Side-chain choices for a minibinder against ribosomal protein uL24

The chosen site on uL24, a bacterial protein of the large ribosomal subunit, posed a problem of mixed chemistry. Its strands and loops placed leucines, isoleucines and a proline among arginines, lysines and acidic residues, so a binder had to cover greasy surface while accommodating the charges beside it. All the structures and binding outcomes here were computed, and none was measured.

Target sequence: MVKRIKVGDKVKVIAGNDSGQEGEVALIKGERAIVKGLGLLVRHRKKSGEEGSEGSKDEISRPIHVSNLMPIDSKGKATRVSVKTGKDGTKNRLSKKSGVTF

Starting binder: SSDEDKLRARLERIDAKASKRFEAKWNKYSSRAKGNIEELKEVFEEFFIDAFDALDKLVKAGADDDAIDKLIEEYEEKLEEKLEAVVDKNQ

The starting minibinder approached with two helices. Its second helix laid Phe44, Phe48, Ile49 and Phe52 against the target, while the first contributed Asp15, Glu23 and Trp26. A script chose the substitutions, and each mutant was built on and compared with the baseline, meaning the best design up to then.

Consider first Leu11→Met + Ile37→Asn. Relative to the baseline, predicted affinity was neither raised nor lowered. Binder Leu11 had no steady contact, and methionine only grazed target Arg32 and His65. Position 37 went from brushing target Lys57 to brushing Arg43, Lys57 and Asp58. Both positions seemed too peripheral to matter here, and the baseline stayed.

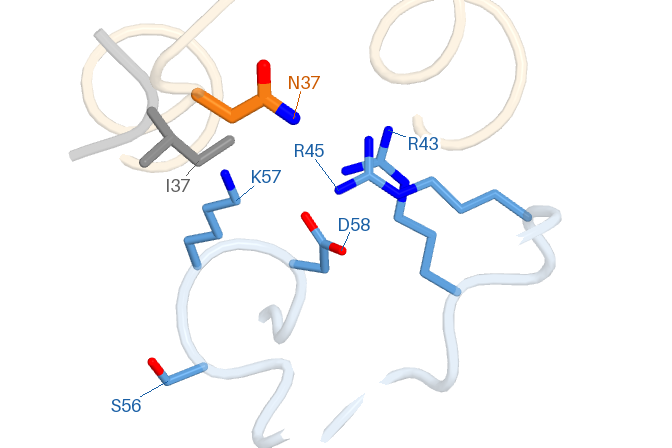
Ile37→Asn near target Arg43, Lys57 and Asp58, with the old side chain gray, the new one orange and the target's residues blue. Here and below, any dashes link polar atoms that lie close in one sampled model; the description keeps to bonds found in a majority of the models.

Ile49→Tyr sharply reduced predicted binding and was dropped. On the second helix, isoleucine had nestled among target Leu27, Ile28, Lys29, Arg32, Ala33, Ile34 and Pro63. Tyrosine lost Ile28 and Ala33, and binder Asp50 and Asp53 stopped resting against target Lys29. New contacts elsewhere did not compensate. The long, flat ring probably could not settle where the compact branched chain had.

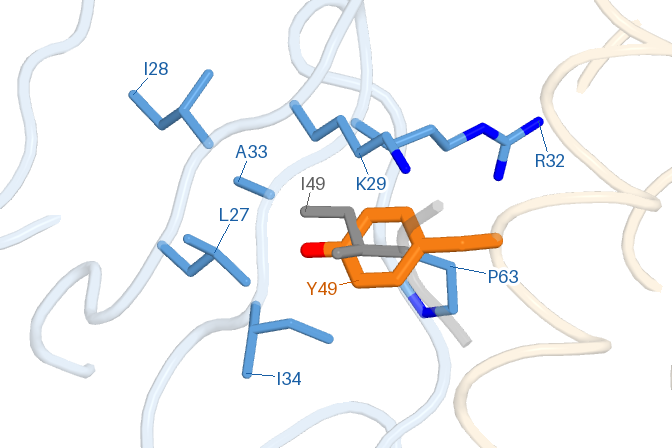
Ile49→Tyr among target Leu27, Ile28, Lys29, Arg32, Ala33, Ile34 and Pro63.

In terms of modelled binding, Phe48→Leu was neither a gain nor a loss. The ring had covered target Leu41, Arg62 and Pro63, and leucine gave up Leu41. Binder Ile49 also lost some contact, while Leu11 picked up target His65. A smaller but still substantial hydrophobe apparently sufficed, though the baseline kept phenylalanine.

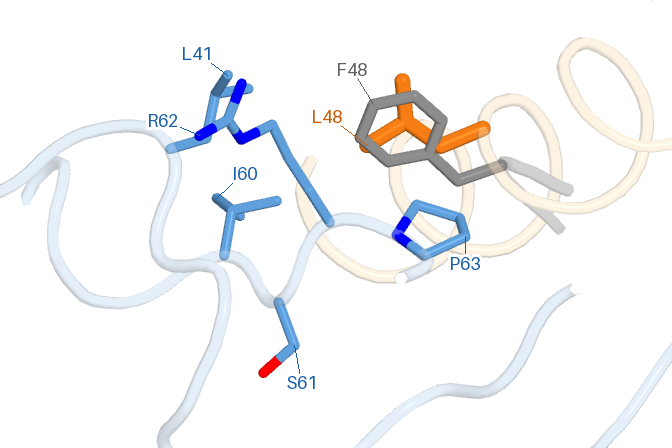
Phe48→Leu beside target Leu41, Arg62 and Pro63.

Next came Glu23→Met + Ala33→Leu, which raised predicted affinity. On the first helix, glutamate had lain against target Leu41, and methionine reached Ile60 as well, although binder Phe44 lost Leu41. A flexible nonpolar chain plausibly suited those greasy residues better than a carboxylate. Binder position 33, in a loop, had no steady contact either way, but neither substitution was tested alone. Both entered the new baseline.

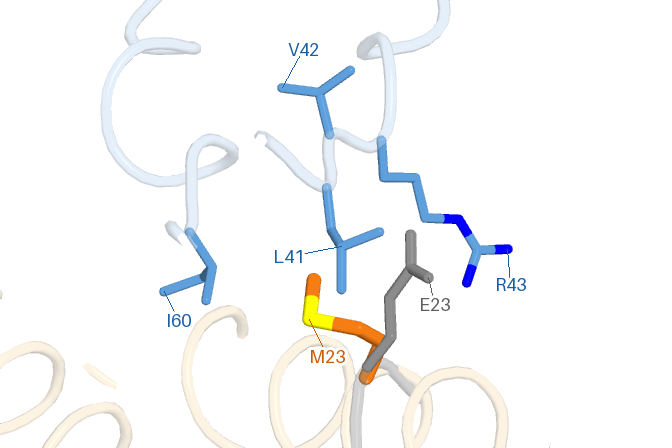
Glu23→Met near target Leu41, Val42, Arg43 and Ile60.

Met23→Leu + Phe48→Trp left predicted binding essentially unaltered. Leucine traded target Leu41 and Ile60 for Leu40. Tryptophan kept target Ile60, Arg62 and Pro63, added Ser61 and likewise swapped Leu41 for Leu40. One hydrophobic arrangement seemed to have replaced an equivalent one, and neither substitution was retained.

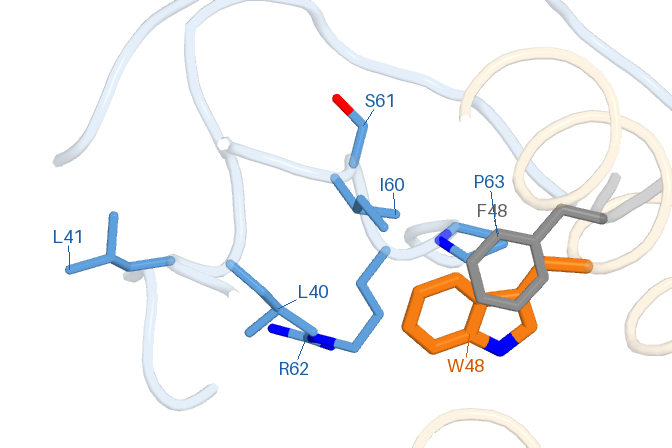
Phe48→Trp against target Leu40, Ile60, Ser61, Arg62 and Pro63.

By the computed estimate, Asn27→Asp was an improvement over the baseline. This first-helix asparagine already lay against target Arg43, and aspartate added a salt bridge with almost no change in shape, the likely source of the gain. Binder Trp26 also gained contact with Arg43, and Phe48 with target Ser61, while binder Glu45 lost its bridge to target Lys36. This mutant became the baseline.

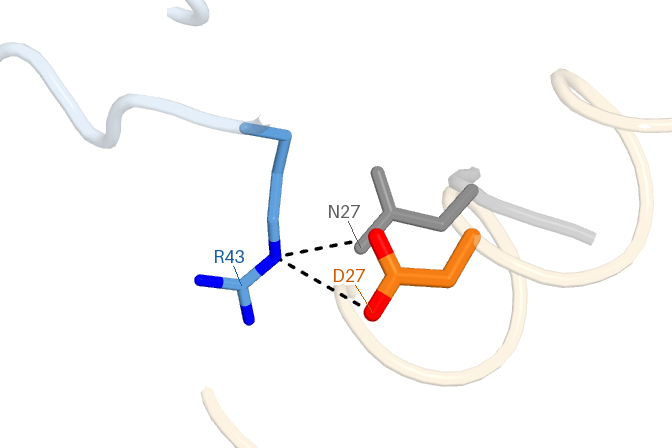
Asn27→Asp next to target Arg43.

With Asp27→Gln + Ile37→Leu, predicted affinity was lowered. Glutamine still touched target Arg43 but could not form a salt bridge. Binder Ile37, which by now leaned on target Arg45, gave way to a leucine that merely skimmed Asp58. The lost charge pair fitted the Asn27→Asp result, though position 37 may have shared the blame. The baseline stood.

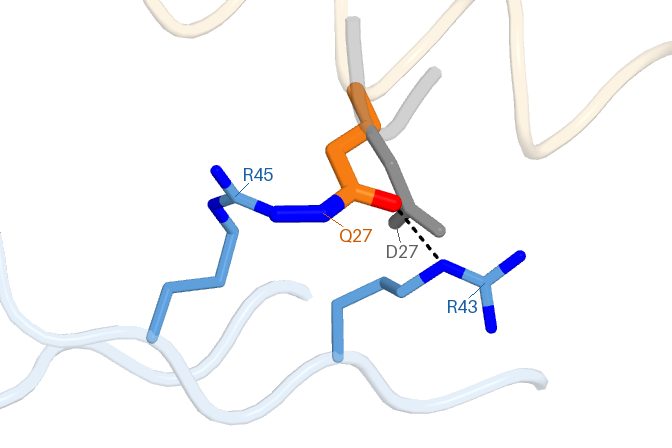
Asp27→Gln near target Arg43 and Arg45.

Phe48→Ser reduced predicted binding and was discarded. Phenylalanine had spanned target Leu41 and the stretch from Ile60 to Pro63, whereas serine reached only Pro63. Binder Trp26 also lost its hydrogen bond to target Asp58. Unlike leucine, serine was presumably too small and polar to cover this patch.

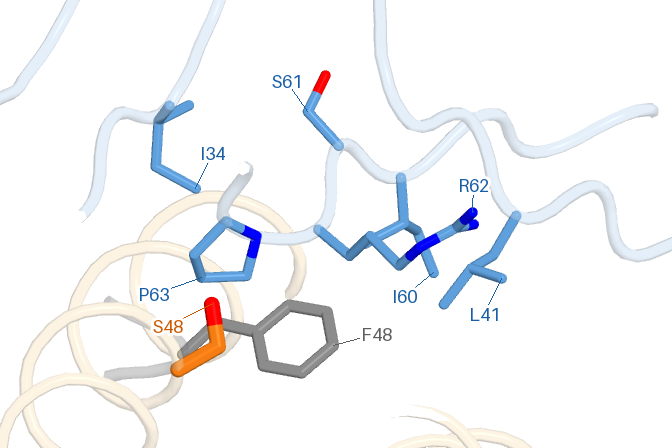
Phe48→Ser with target Leu41, Ile60, Ser61, Arg62 and Pro63.

For modelled binding, Asp15→Glu + Asp50→Pro was a long step backward. Glutamate preserved the salt bridge to target Arg32, but proline gave up the one to Lys29, and binder Phe48 and Ile49 both shed contacts. Proline lacks the amide hydrogen that a helix needs, so distortion of the second helix was a reasonable suspect, though unproven. Neither substitution was kept.

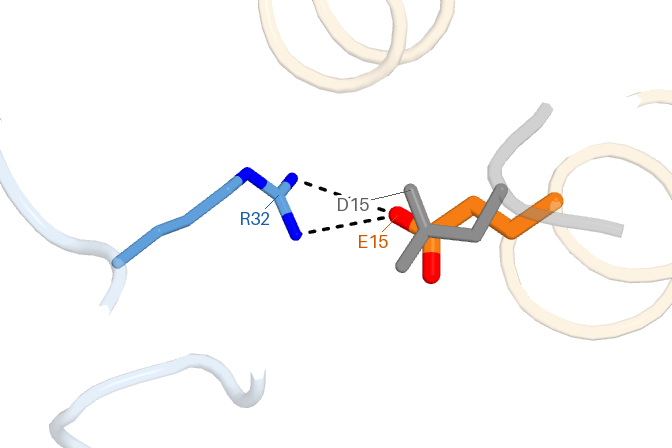
Asp15→Glu beside target Arg32.

Then take Ile49→Trp, for which expected affinity fell below the baseline. The indole retained most of isoleucine's neighbours but lost target Ile28, and binder Asp50 and Asp53 let go of target Lys29. Binder Arg8 found new contacts without making up the difference. As with tyrosine, an aromatic ring seemed to fit poorly, so isoleucine remained.

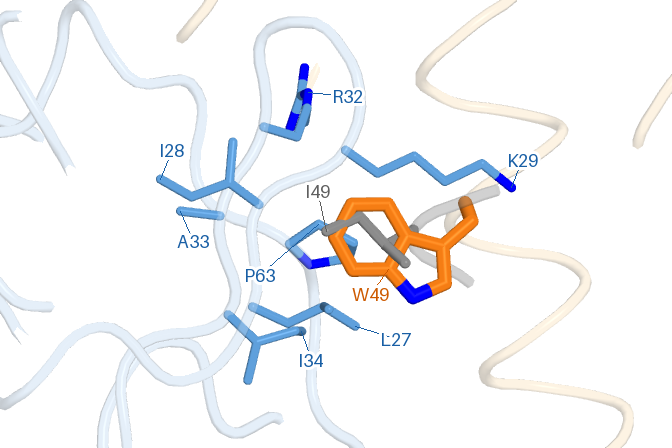
Ile49→Trp among target Leu27, Ile28, Lys29, Arg32, Ala33, Ile34 and Pro63.

Trp26→Tyr + Phe48→Met weakened predicted binding. Tyrosine kept the hydrogen bond to target Asp58 and the contact with Ile60, but no longer lay against Arg43. Methionine held only target Arg62 and Pro63. Both covered less of the target than the rings they replaced, so the cost could not be assigned to either, and the pair was set aside.

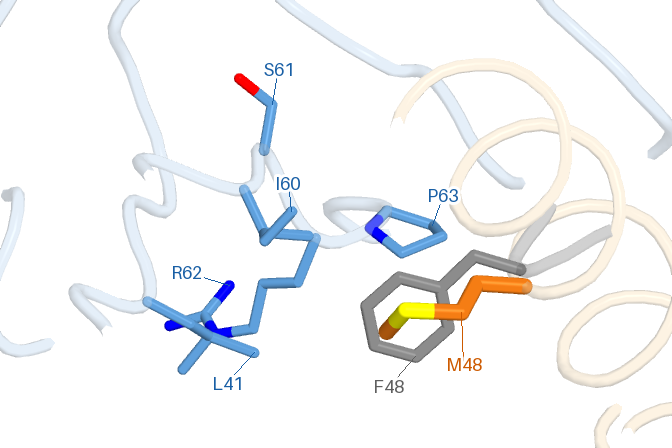
Phe48→Met with target Leu41, Ile60, Ser61, Arg62 and Pro63.

In computed binding, Glu46→Lys + Lys60→Ala came out about level with the baseline, which was retained. Binder position 46 only brushed target Leu27 with either charge. Alanine removed the salt bridge from binder Lys60 to target Glu31, suggesting that this pair was worth little, as is common for ion pairs exposed to water.

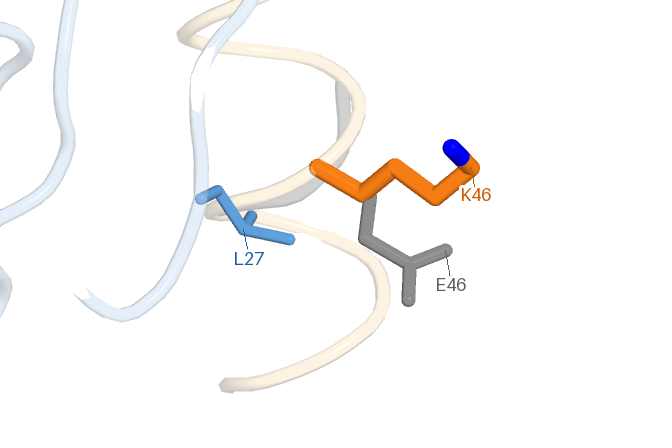
Glu46→Lys near target Leu27.

Consider Leu11→Ser + Trp26→Val, which lowered predicted affinity greatly and was rejected. Serine lost only glancing contacts. Valine lost everything that tryptophan had made with target Arg43, Asp58 and Ile60. Nearby, binder Met23 came away from target Arg43 and Ile60, and binder Asp27 lost its salt bridge. The indole may have supported this whole cluster, although its removal was not tested alone.

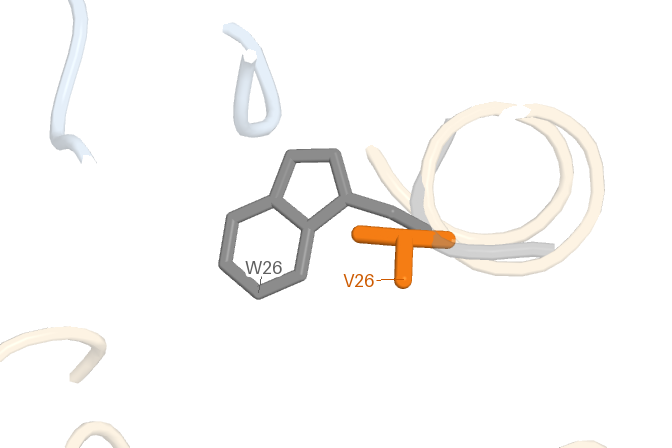
Trp26→Val, with the old binder laid onto the new pose and no target residue close enough to be drawn.

Ser19→Asn + Asp53→Thr cut predicted binding severely and went no further. Binder position 19 made only faint contacts before and after. Threonine replaced aspartate's side-on contact with target Lys29 by a hydrogen bond to its backbone, while binder Ile49 lost target Ile28 and Ala33, and Trp26 lost its hydrogen bond. The helix may have shifted, but the contacts did not fully explain so large a drop.

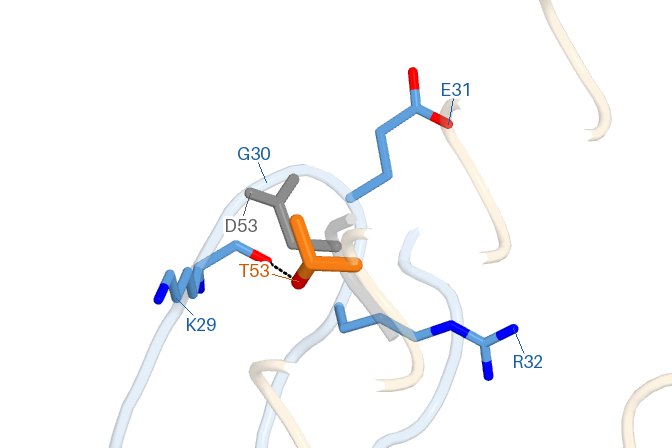
Asp53→Thr beside target Lys29, Gly30, Glu31 and Arg32.

Leu11→Met + Ser30→Glu was a step backward in modelled binding. Methionine remained marginal. Binder Ser30 had just grazed target Arg45 and Asp58, and glutamate formed a salt bridge with Arg43, but binder Asp27 lost its own bridge to that arginine. The two acids apparently competed for one partner, and the baseline was kept.

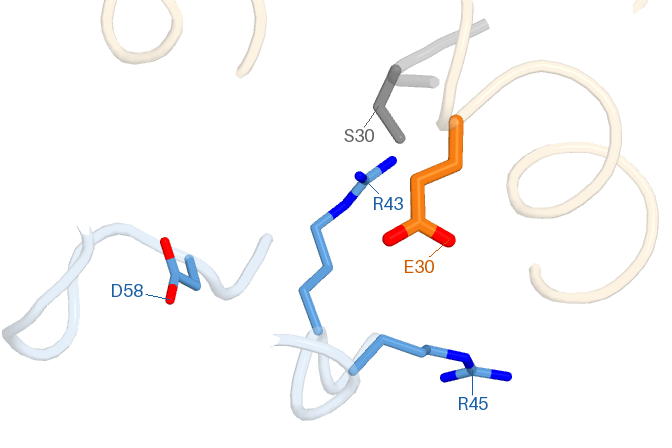
Ser30→Glu near target Arg43, Arg45 and Asp58.

With Phe48→Met + Ile49→Glu, expected affinity was lowered. Both positions went from firm contact to a light touch, and a new salt bridge from binder Asp15 to target Arg62 did not rescue the mutant. A carboxylate beside target Leu27 and Ile34 would be costly to strip of water, though methionine may also have contributed. Both substitutions were dropped.

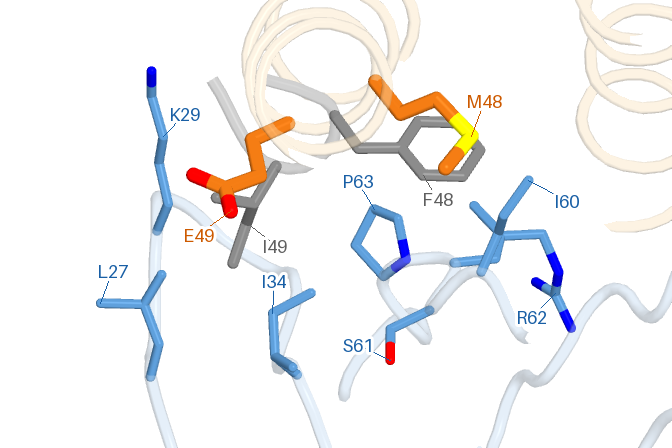
Phe48→Met + Ile49→Glu facing target Leu27, Lys29, Ile34, Ile60, Arg62 and Pro63.

Ile37→Tyr + Phe52→Gln reduced predicted binding, so the baseline held. Tyrosine kept the contact with target Arg45 and added a hydrogen bond to it. Glutamine still touched target Arg32 and Pro63, but binder Phe48 lost target Ile60 and Ser61. An amide may have been a poor stand-in for a ring against arginine and proline, though the effects were not separated.

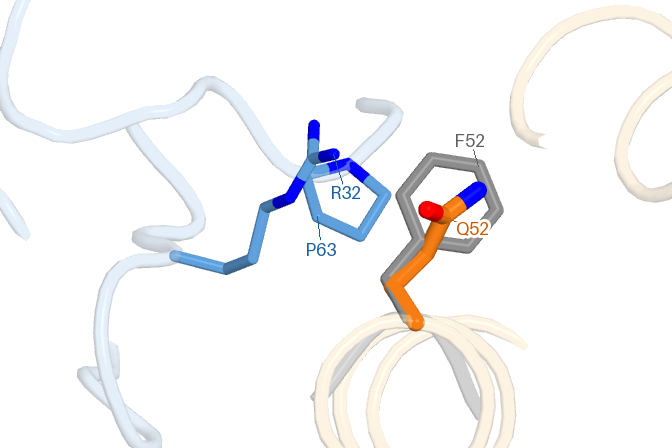
Phe52→Gln against target Arg32 and Pro63.

In predicted binding, Lys41→Phe + Phe52→His fell far behind the baseline and was abandoned. Binder Lys41 had hydrogen-bonded to the backbone of target Glu59 and lain along Ile60, and phenylalanine has no side-chain donor for that bond. Histidine made position 52 more polar. The mutant could not be placed reliably on the target, however, so there were no trustworthy new contacts to explain the loss.

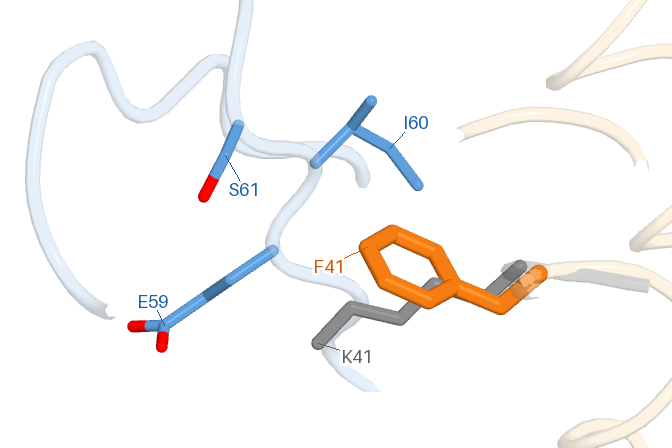
Lys41→Phe near target Glu59, Ile60 and Ser61, with the mutant laid onto the earlier design's pose.

Consider Asp15→Ser, for which predicted affinity was neither appreciably raised nor lowered. The salt bridge to target Arg32 became a hydrogen bond. With binder Asp56 also pairing with that arginine in the baseline, a neutral polar partner was perhaps enough. Aspartate stayed.

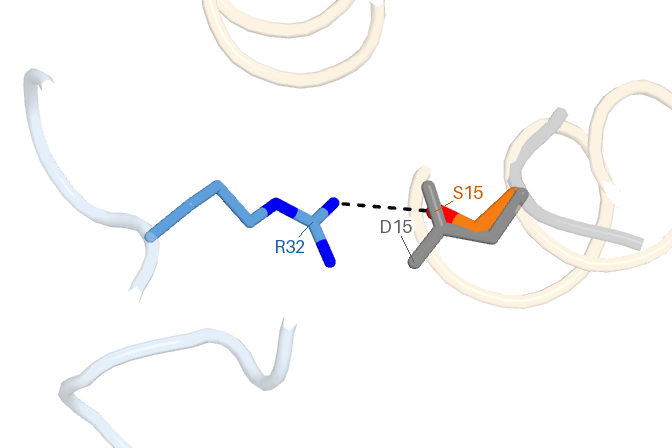
Asp15→Ser next to target Arg32.

The best design overall carried Glu23→Met + Asn27→Asp + Ala33→Leu. Its predicted binding was far better than that of the start, and its interface was modelled with confidence.

Final binder: SSDEDKLRARLERIDAKASKRFMAKWDKYSSRLKGNIEELKEVFEEFFIDAFDALDKLVKAGADDDAIDKLIEEYEEKLEEKLEAVVDKNQ

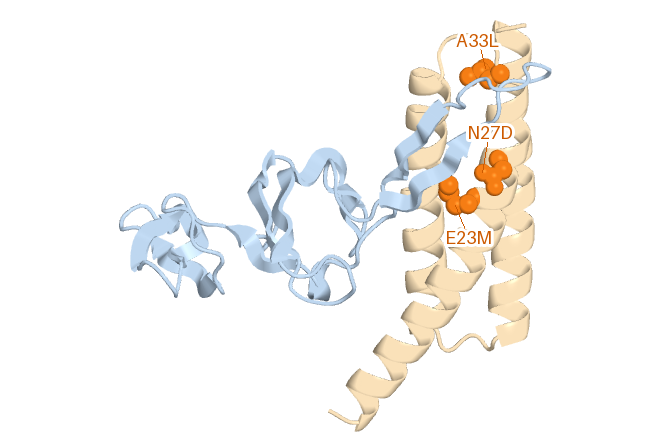
The whole final complex, with the target pale blue, the binder pale orange and the side chains that differ from the start as orange spheres.

The predictions favored a hydrophobic core on the binder's second helix. Position 49 did best with compact, branched isoleucine against target Leu27, Ile28 and Ile34, while both aromatics tried there fared worse. Position 48 needed a sizeable hydrophobe over target Arg62 and Pro63, with leucine and tryptophan tolerated in the backgrounds tried. On the first helix, the predictions favored aspartate at 27 opposite target Arg43 and, on evidence from paired substitutions, nonpolar methionine at 23 and tryptophan at 26 around target Ile60.

Paired substitutions also argued for keeping binder Lys41, Phe52, and the aspartates at 50 and 53 beside target Lys29, whereas the charges at binder 15 and 60 looked dispensable. The predictions counted against small or charged residues in the hydrophobic core, proline within the second helix, and an extra acid competing for target Arg43.